# Substitutions in an antibody Fv against a DUF1398 protein

The target was a DUF1398 domain-containing protein from Thiotrichales.

Target sequence: MDQTLIQQVSNATLAGTMSFPEVVGHLLKAGVDFYYVDYLTRQKTFYHHTDESVTTTIHYVDLPSVPAQLDKVNLKAIILDSQVNHQTYEAFTRRAMQAGTVGYFAFLTGRRVVYWGRDGESHIEYFPD

Starting Fv, numbered sequentially along each chain: VH: QVQLVQSGGGVVQPGRSLKLSCLASGYEDDYLAINWVKQRPGRGLEWIGRIIFVNADTHYNQDFKDRFTISRDKSKNTLYLQMNSLRPEDTAVYYCARLYWFAFADWGQGTLVTVSS VL: DIQMTQSPSTLSASVGDRVTITCKASENVDSYLSWYQQKPGKAPKLLIYGAFLLRTGVPSRFSGSGSGTDFTLTISSLQPDDFATYYCGQSYKKNITFGQGTKVEVK

All structures and binding effects described here were computed, not measured.

## 1. Heavy L99T, Y100V and F102L

In CDR-H3, Leu99 grazed target Gln83 and Val84, Tyr100 hydrogen-bonded to target Glu125 and Tyr126, and Phe102 lay against target Pro21, Ser82 and Gln83. The predicted effect on binding was strongly unfavorable. No reliable complex emerged, and the substitutions' individual effects could not be separated.

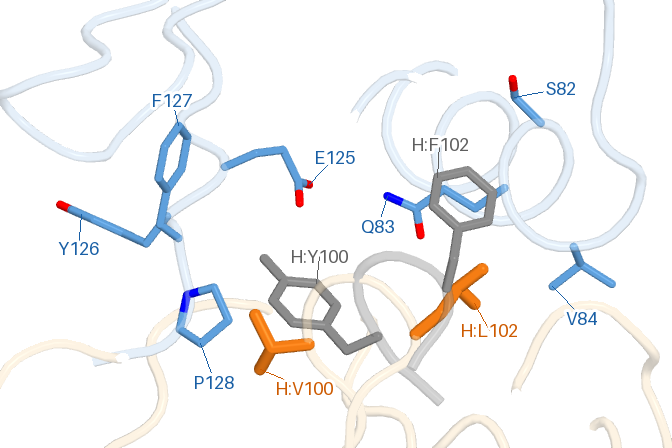
Heavy Y100V and F102L near target Gln83, Glu125 and Tyr126, with old side chains gray, new ones orange and target residues blue. Each close-up shows one of several predicted models, with close polar atoms joined by dashes; a bond that most other predictions lack is treated as absent in the text.

## 2. Light L53W

Leu53 in CDR-L2 touched target Pro21 and Val24. The complex bearing L53W was predicted to be looser than that of the working design. Tryptophan reached target Val24, Leu28 and Phe127, but light Ser31 and Tyr49 lost contacts, suggesting that its bulk displaced its neighbors.

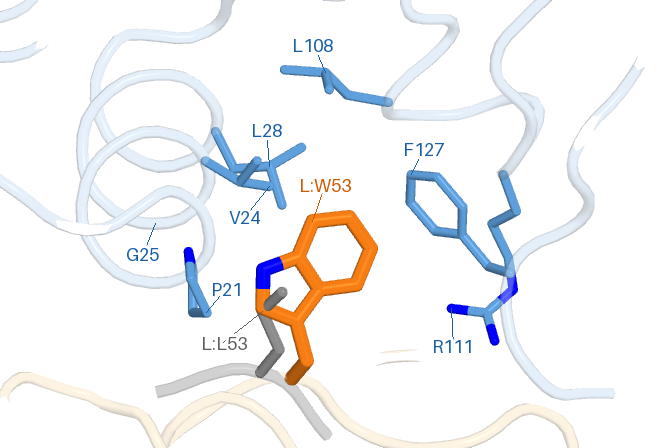
Light L53W near target Pro21, Val24, Leu28 and Phe127.

## 3. Heavy F102P

The Phe102 ring rested on target Pro21, Ser82 and Gln83. When F102P was modeled, the complex was greatly destabilized. No dependable binding mode remained, probably because proline removed the aromatic surface and constrained the CDR-H3 backbone.

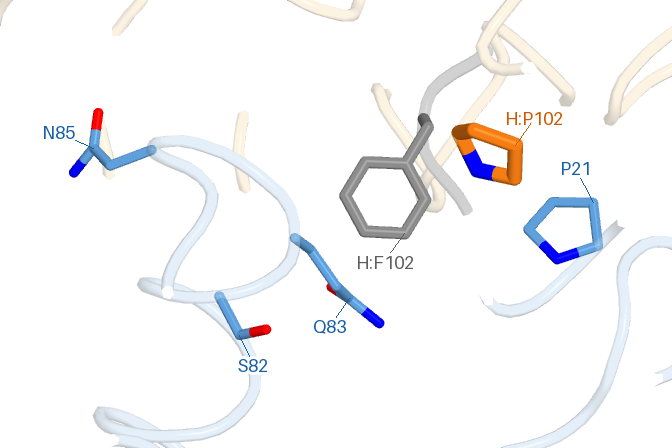
Heavy F102P near target Pro21, Ser82 and Gln83.

## 4. Heavy L99N

Leu99 made only marginal contact with target Gln83 and Val84. The L99N variant was predicted to lose considerable affinity. The Fv could not be placed reliably; a hydrophobic residue here may support the shape of CDR-H3.

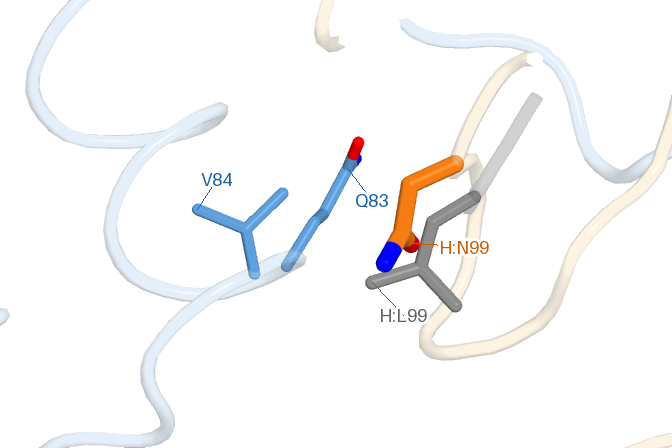
Heavy L99N beside target Gln83 and Val84.

## 5. Light L54N

Leu54 in CDR-L2 scarcely reached target Arg111. The calculations indicated that L54N mattered little for binding. Asparagine remained equally peripheral, which may explain the tolerance, although light Tyr49 lost its packing against target Pro21.

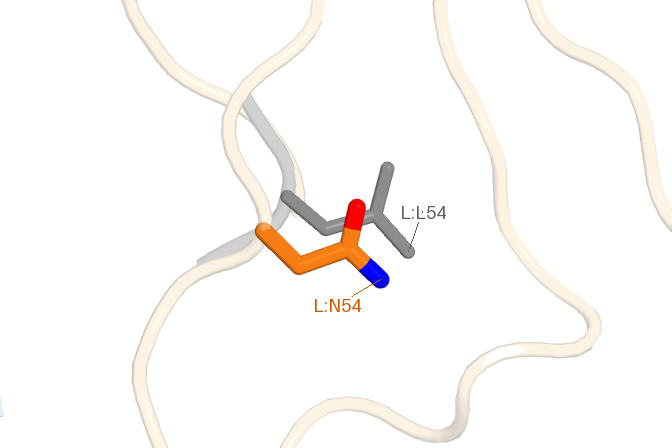
Light L54N, with no target residue close enough to show.

## 6. Heavy Y100K

Tyr100 hydrogen-bonded to the target's Glu125 and Tyr126 backbone and touched its Pro128. The computed verdict on Y100K was neutral. Lysine kept only the Tyr126 bond, and neighboring contacts with target Pro21 and Gln83 lapsed. The ring appeared dispensable, perhaps because a positive charge near Glu125 compensated.

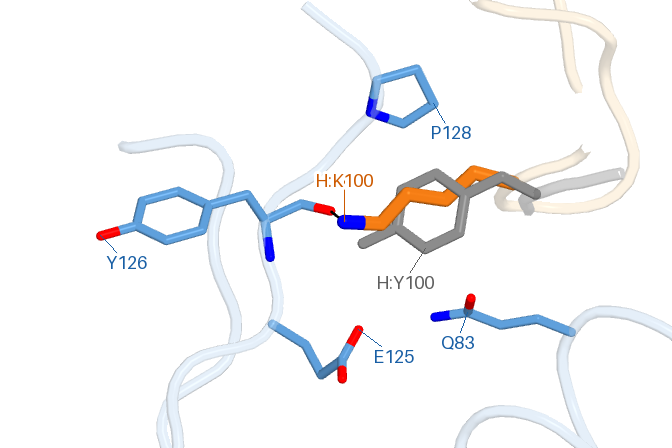
Heavy Y100K near target Glu125, Tyr126 and Pro128.

## 7. Heavy W101F and F102G, light Y92K

Heavy Trp101 nestled among target Phe20, Pro21, Phe127 and Pro128 and hydrogen-bonded to target Gln83 and Tyr126. Heavy Phe102 met target Pro21, Ser82 and Gln83, while light Tyr92 in CDR-L3 met target His86. The substituted complex was predicted to be far looser. No credible arrangement was found, plausibly because so much aromatic surface had been removed at once.

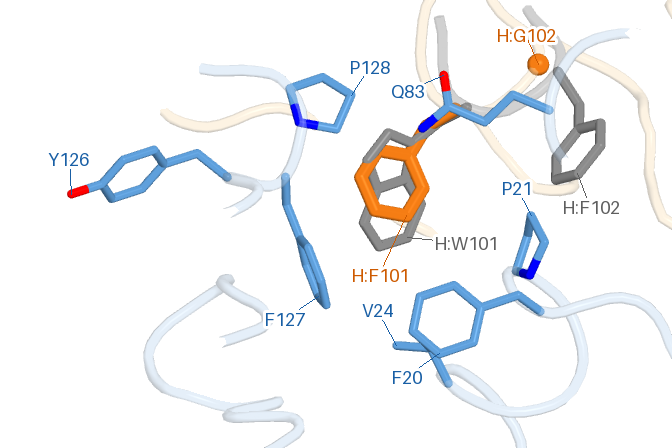
Heavy W101F and F102G near target Phe20, Pro21, Phe127 and Pro128.

## 8. Light G50R

Gly50 in CDR-L2 lay just within reach of target Pro21. Modeling G50R severely destabilized the complex. No well-defined interface resulted, suggesting insufficient room for a long, charged side chain.

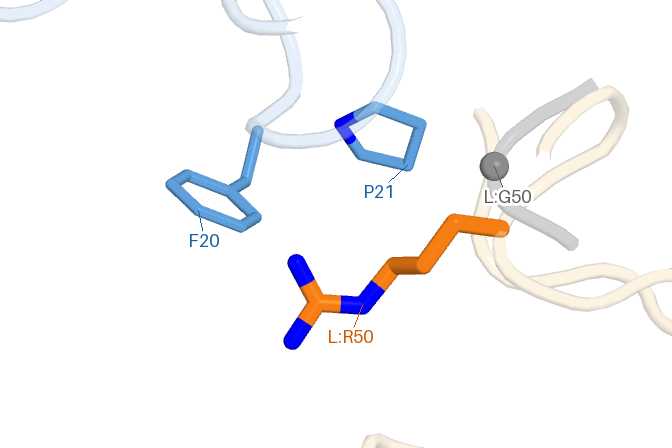
Light G50R beside target Phe20 and Pro21.

## 9. Light Y49D

Framework residue Tyr49 leaned against target Pro21 and Pro128. The Y49D variant was expected to lose much of its affinity. Its contacts could not be assigned, but a short carboxylate was probably a poor partner for nonpolar proline rings.

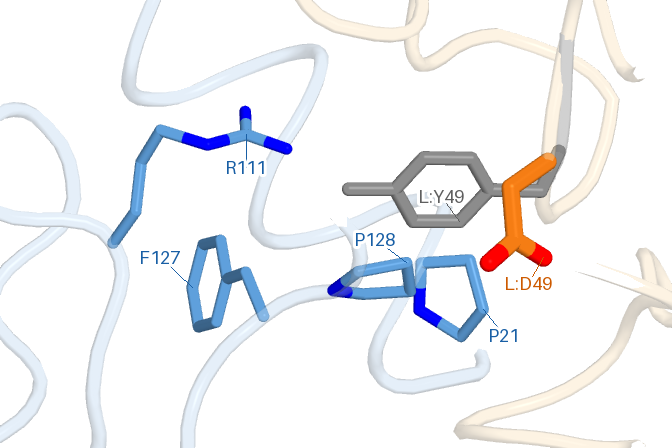
Light Y49D near target Pro21, Arg111 and Pro128.

## 10. Light L54Q

Leu54 sat at the interface edge, brushing target Arg111. By computation, L54Q left binding essentially unchanged. Glutamine, like asparagine, made only glancing contact, consistent with a side chain that contributed little.

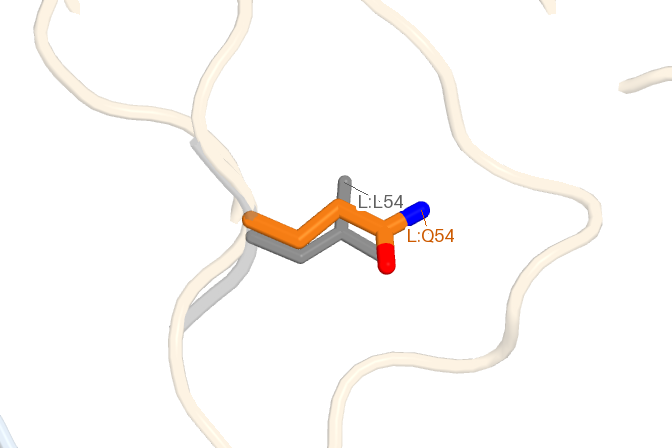
Light L54Q, with no target residue in drawing range.

## 11. Light S31G

Ser31 in CDR-L1 hydrogen-bonded to target Ser19 and Glu22 and pressed against the latter. The prediction for S31G was favorable, and this variant became the working design. Glycine bonded to the same residues through its backbone. Light Asp30 gained packing against target Thr17 and a backbone-to-backbone hydrogen bond with target Ser19, while light Tyr49 bonded to target Arg111. Removing the side chain probably let the loop settle closer.

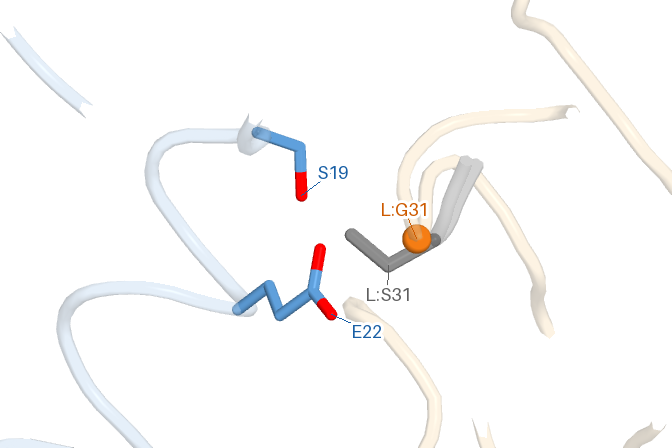
Light S31G beside target Ser19 and Glu22.

## 12. Light A51V

Ala51 in CDR-L2 had no persistent target contact. The complex bearing A51V was predicted to be tighter, and the substitution joined S31G in the working design. Valine also made no steady contact, and the bond from light Tyr49 to target Arg111 disappeared, so the contacts did not explain the gain.

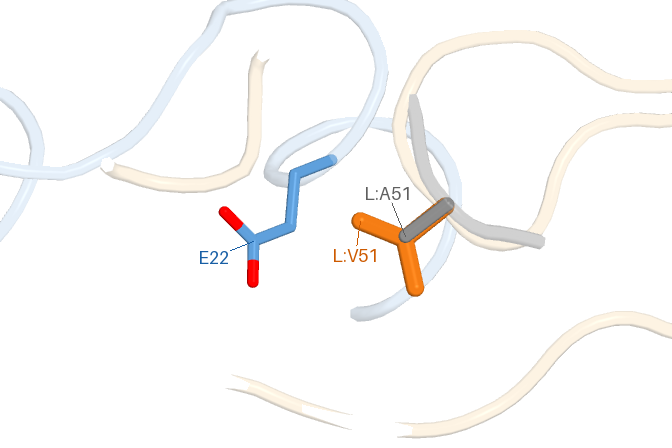
Light A51V near target Glu22.

## 13. Heavy Y31R, light D30N and G31D

Heavy Tyr31 in CDR-H1 lay along target Lys76, Ala77 and Leu80 and bonded to the target's Val73 backbone. Light Asp30 touched target Thr17 and, like light Gly31, bonded to target Ser19. When these substitutions were modeled, the complex was greatly destabilized.

Heavy Arg31 formed a salt bridge with target Glu125, and heavy Glu28 replaced heavy Asp29 in pairing with target Lys76. Light Asn30 lost its backbone bond, while light Asp31 sat near the like-charged target Glu22. Repulsion and lost helix packing may each have contributed.

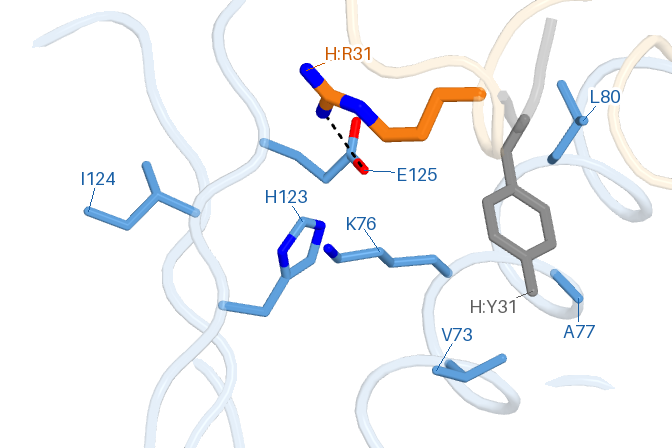
Heavy Y31R with target Lys76, Ala77, Leu80 and Glu125.

## 14. Light Y92K

Tyr92 rested against target His86. The Y92K variant was predicted to keep roughly the affinity of the working design. Lysine hydrogen-bonded to His86 through its own backbone, possibly offsetting the lost packing. The substitution was not retained at this step.

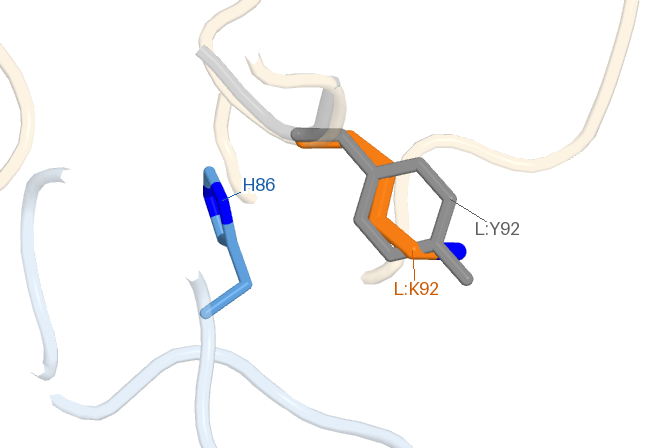
Light Y92K beside target His86.

## 15. Heavy L99F

Leu99 still only skimmed target Gln83 and Val84. In the model, L99F made little difference to binding, and it was not adopted. Phenylalanine packed more fully against those residues, but heavy Trp101 lost contact with target Val113. Together with L99N, this suggested that hydrophobicity mattered more here than added contact.

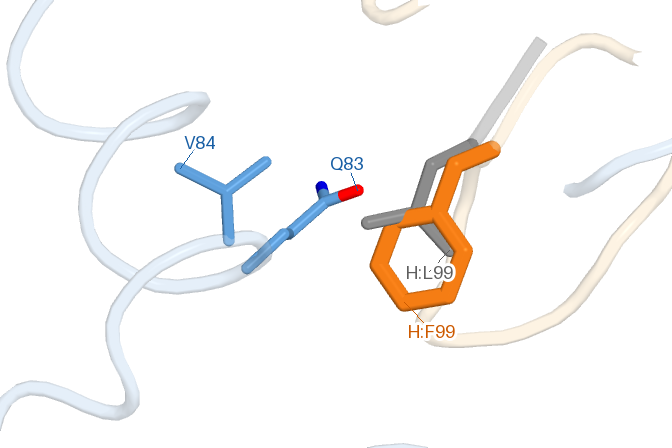
Heavy L99F beside target Gln83 and Val84.

## 16. Heavy L32F, light Y92K and K94Y

Heavy Leu32 in CDR-H1 grazed target Leu80. In CDR-L3, Tyr92 touched target His86, and Lys94 packed against and hydrogen-bonded to target Asn85. The combination amounted to a predicted gain in binding and was retained.

Light Tyr94 bonded to the target's Val84 backbone, whereas heavy Phe32 and light Lys92 made only faint contact. Heavy Tyr31 and Ile52 lost their packing against target Leu80, and Tyr31 lost its bond to target Val73. These contacts did not readily explain the gain. Because Y92K alone had been neutral, the benefit probably required at least one of the other substitutions.

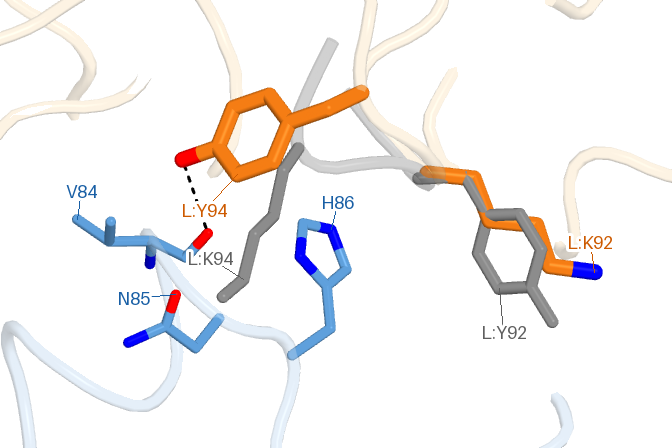
Light K94Y and Y92K near target Val84, Asn85 and His86.

## Final design

Variant 16 was the best overall, with far better predicted binding than the starting Fv. It carried heavy L32F and light S31G, A51V, Y92K and K94Y.

Final sequence: VH: QVQLVQSGGGVVQPGRSLKLSCLASGYEDDYFAINWVKQRPGRGLEWIGRIIFVNADTHYNQDFKDRFTISRDKSKNTLYLQMNSLRPEDTAVYYCARLYWFAFADWGQGTLVTVSS VL: DIQMTQSPSTLSASVGDRVTITCKASENVDGYLSWYQQKPGKAPKLLIYGVFLLRTGVPSRFSGSGSGTDFTLTISSLQPDDFATYYCGQSKKYNITFGQGTKVEVK

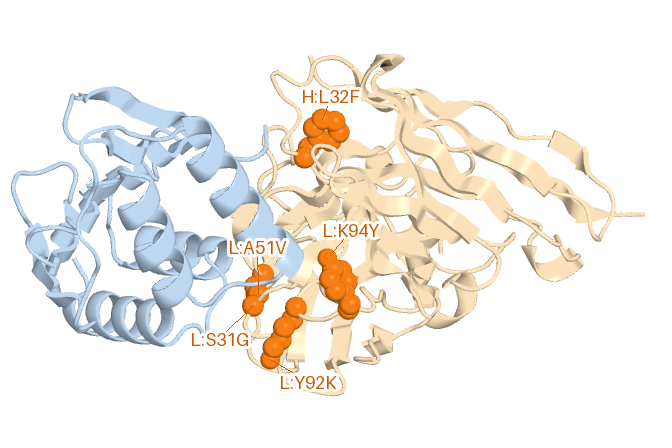
The final complex, with the target pale blue, the Fv pale orange and substituted side chains as orange spheres.

## What the target asked of a binder

The predictions favored an aromatic center: heavy Trp101 among target Phe20, Pro21, Val113, Phe127 and Pro128, heavy Phe102 against target Pro21, Ser82, Gln83 and His86, and light Tyr49 across the target prolines. Trp101 was never substituted alone, so its importance was inferred mainly from its contacts. Heavy position 99 appeared to need a hydrophobic side chain.

Around this center, the models favored glycine at light 31, with CDR-L1 backbone bonds to target Ser19, and valine at light 51. Heavy Phe32 with light Lys92 and Tyr94 was favored as a set. Polar contacts linked heavy Asp29 to target Lys76 and light Thr56 to target Arg111, although neither position was varied. Heavy 100 tolerated lysine, and light 54 tolerated amides.

The predictions argued against proline at heavy 102, asparagine at heavy 99, aspartate at light 49, and bulky replacements at light 50 or 53. An acidic residue facing target Glu22 also appeared worth avoiding, though that evidence came only from a combined variant.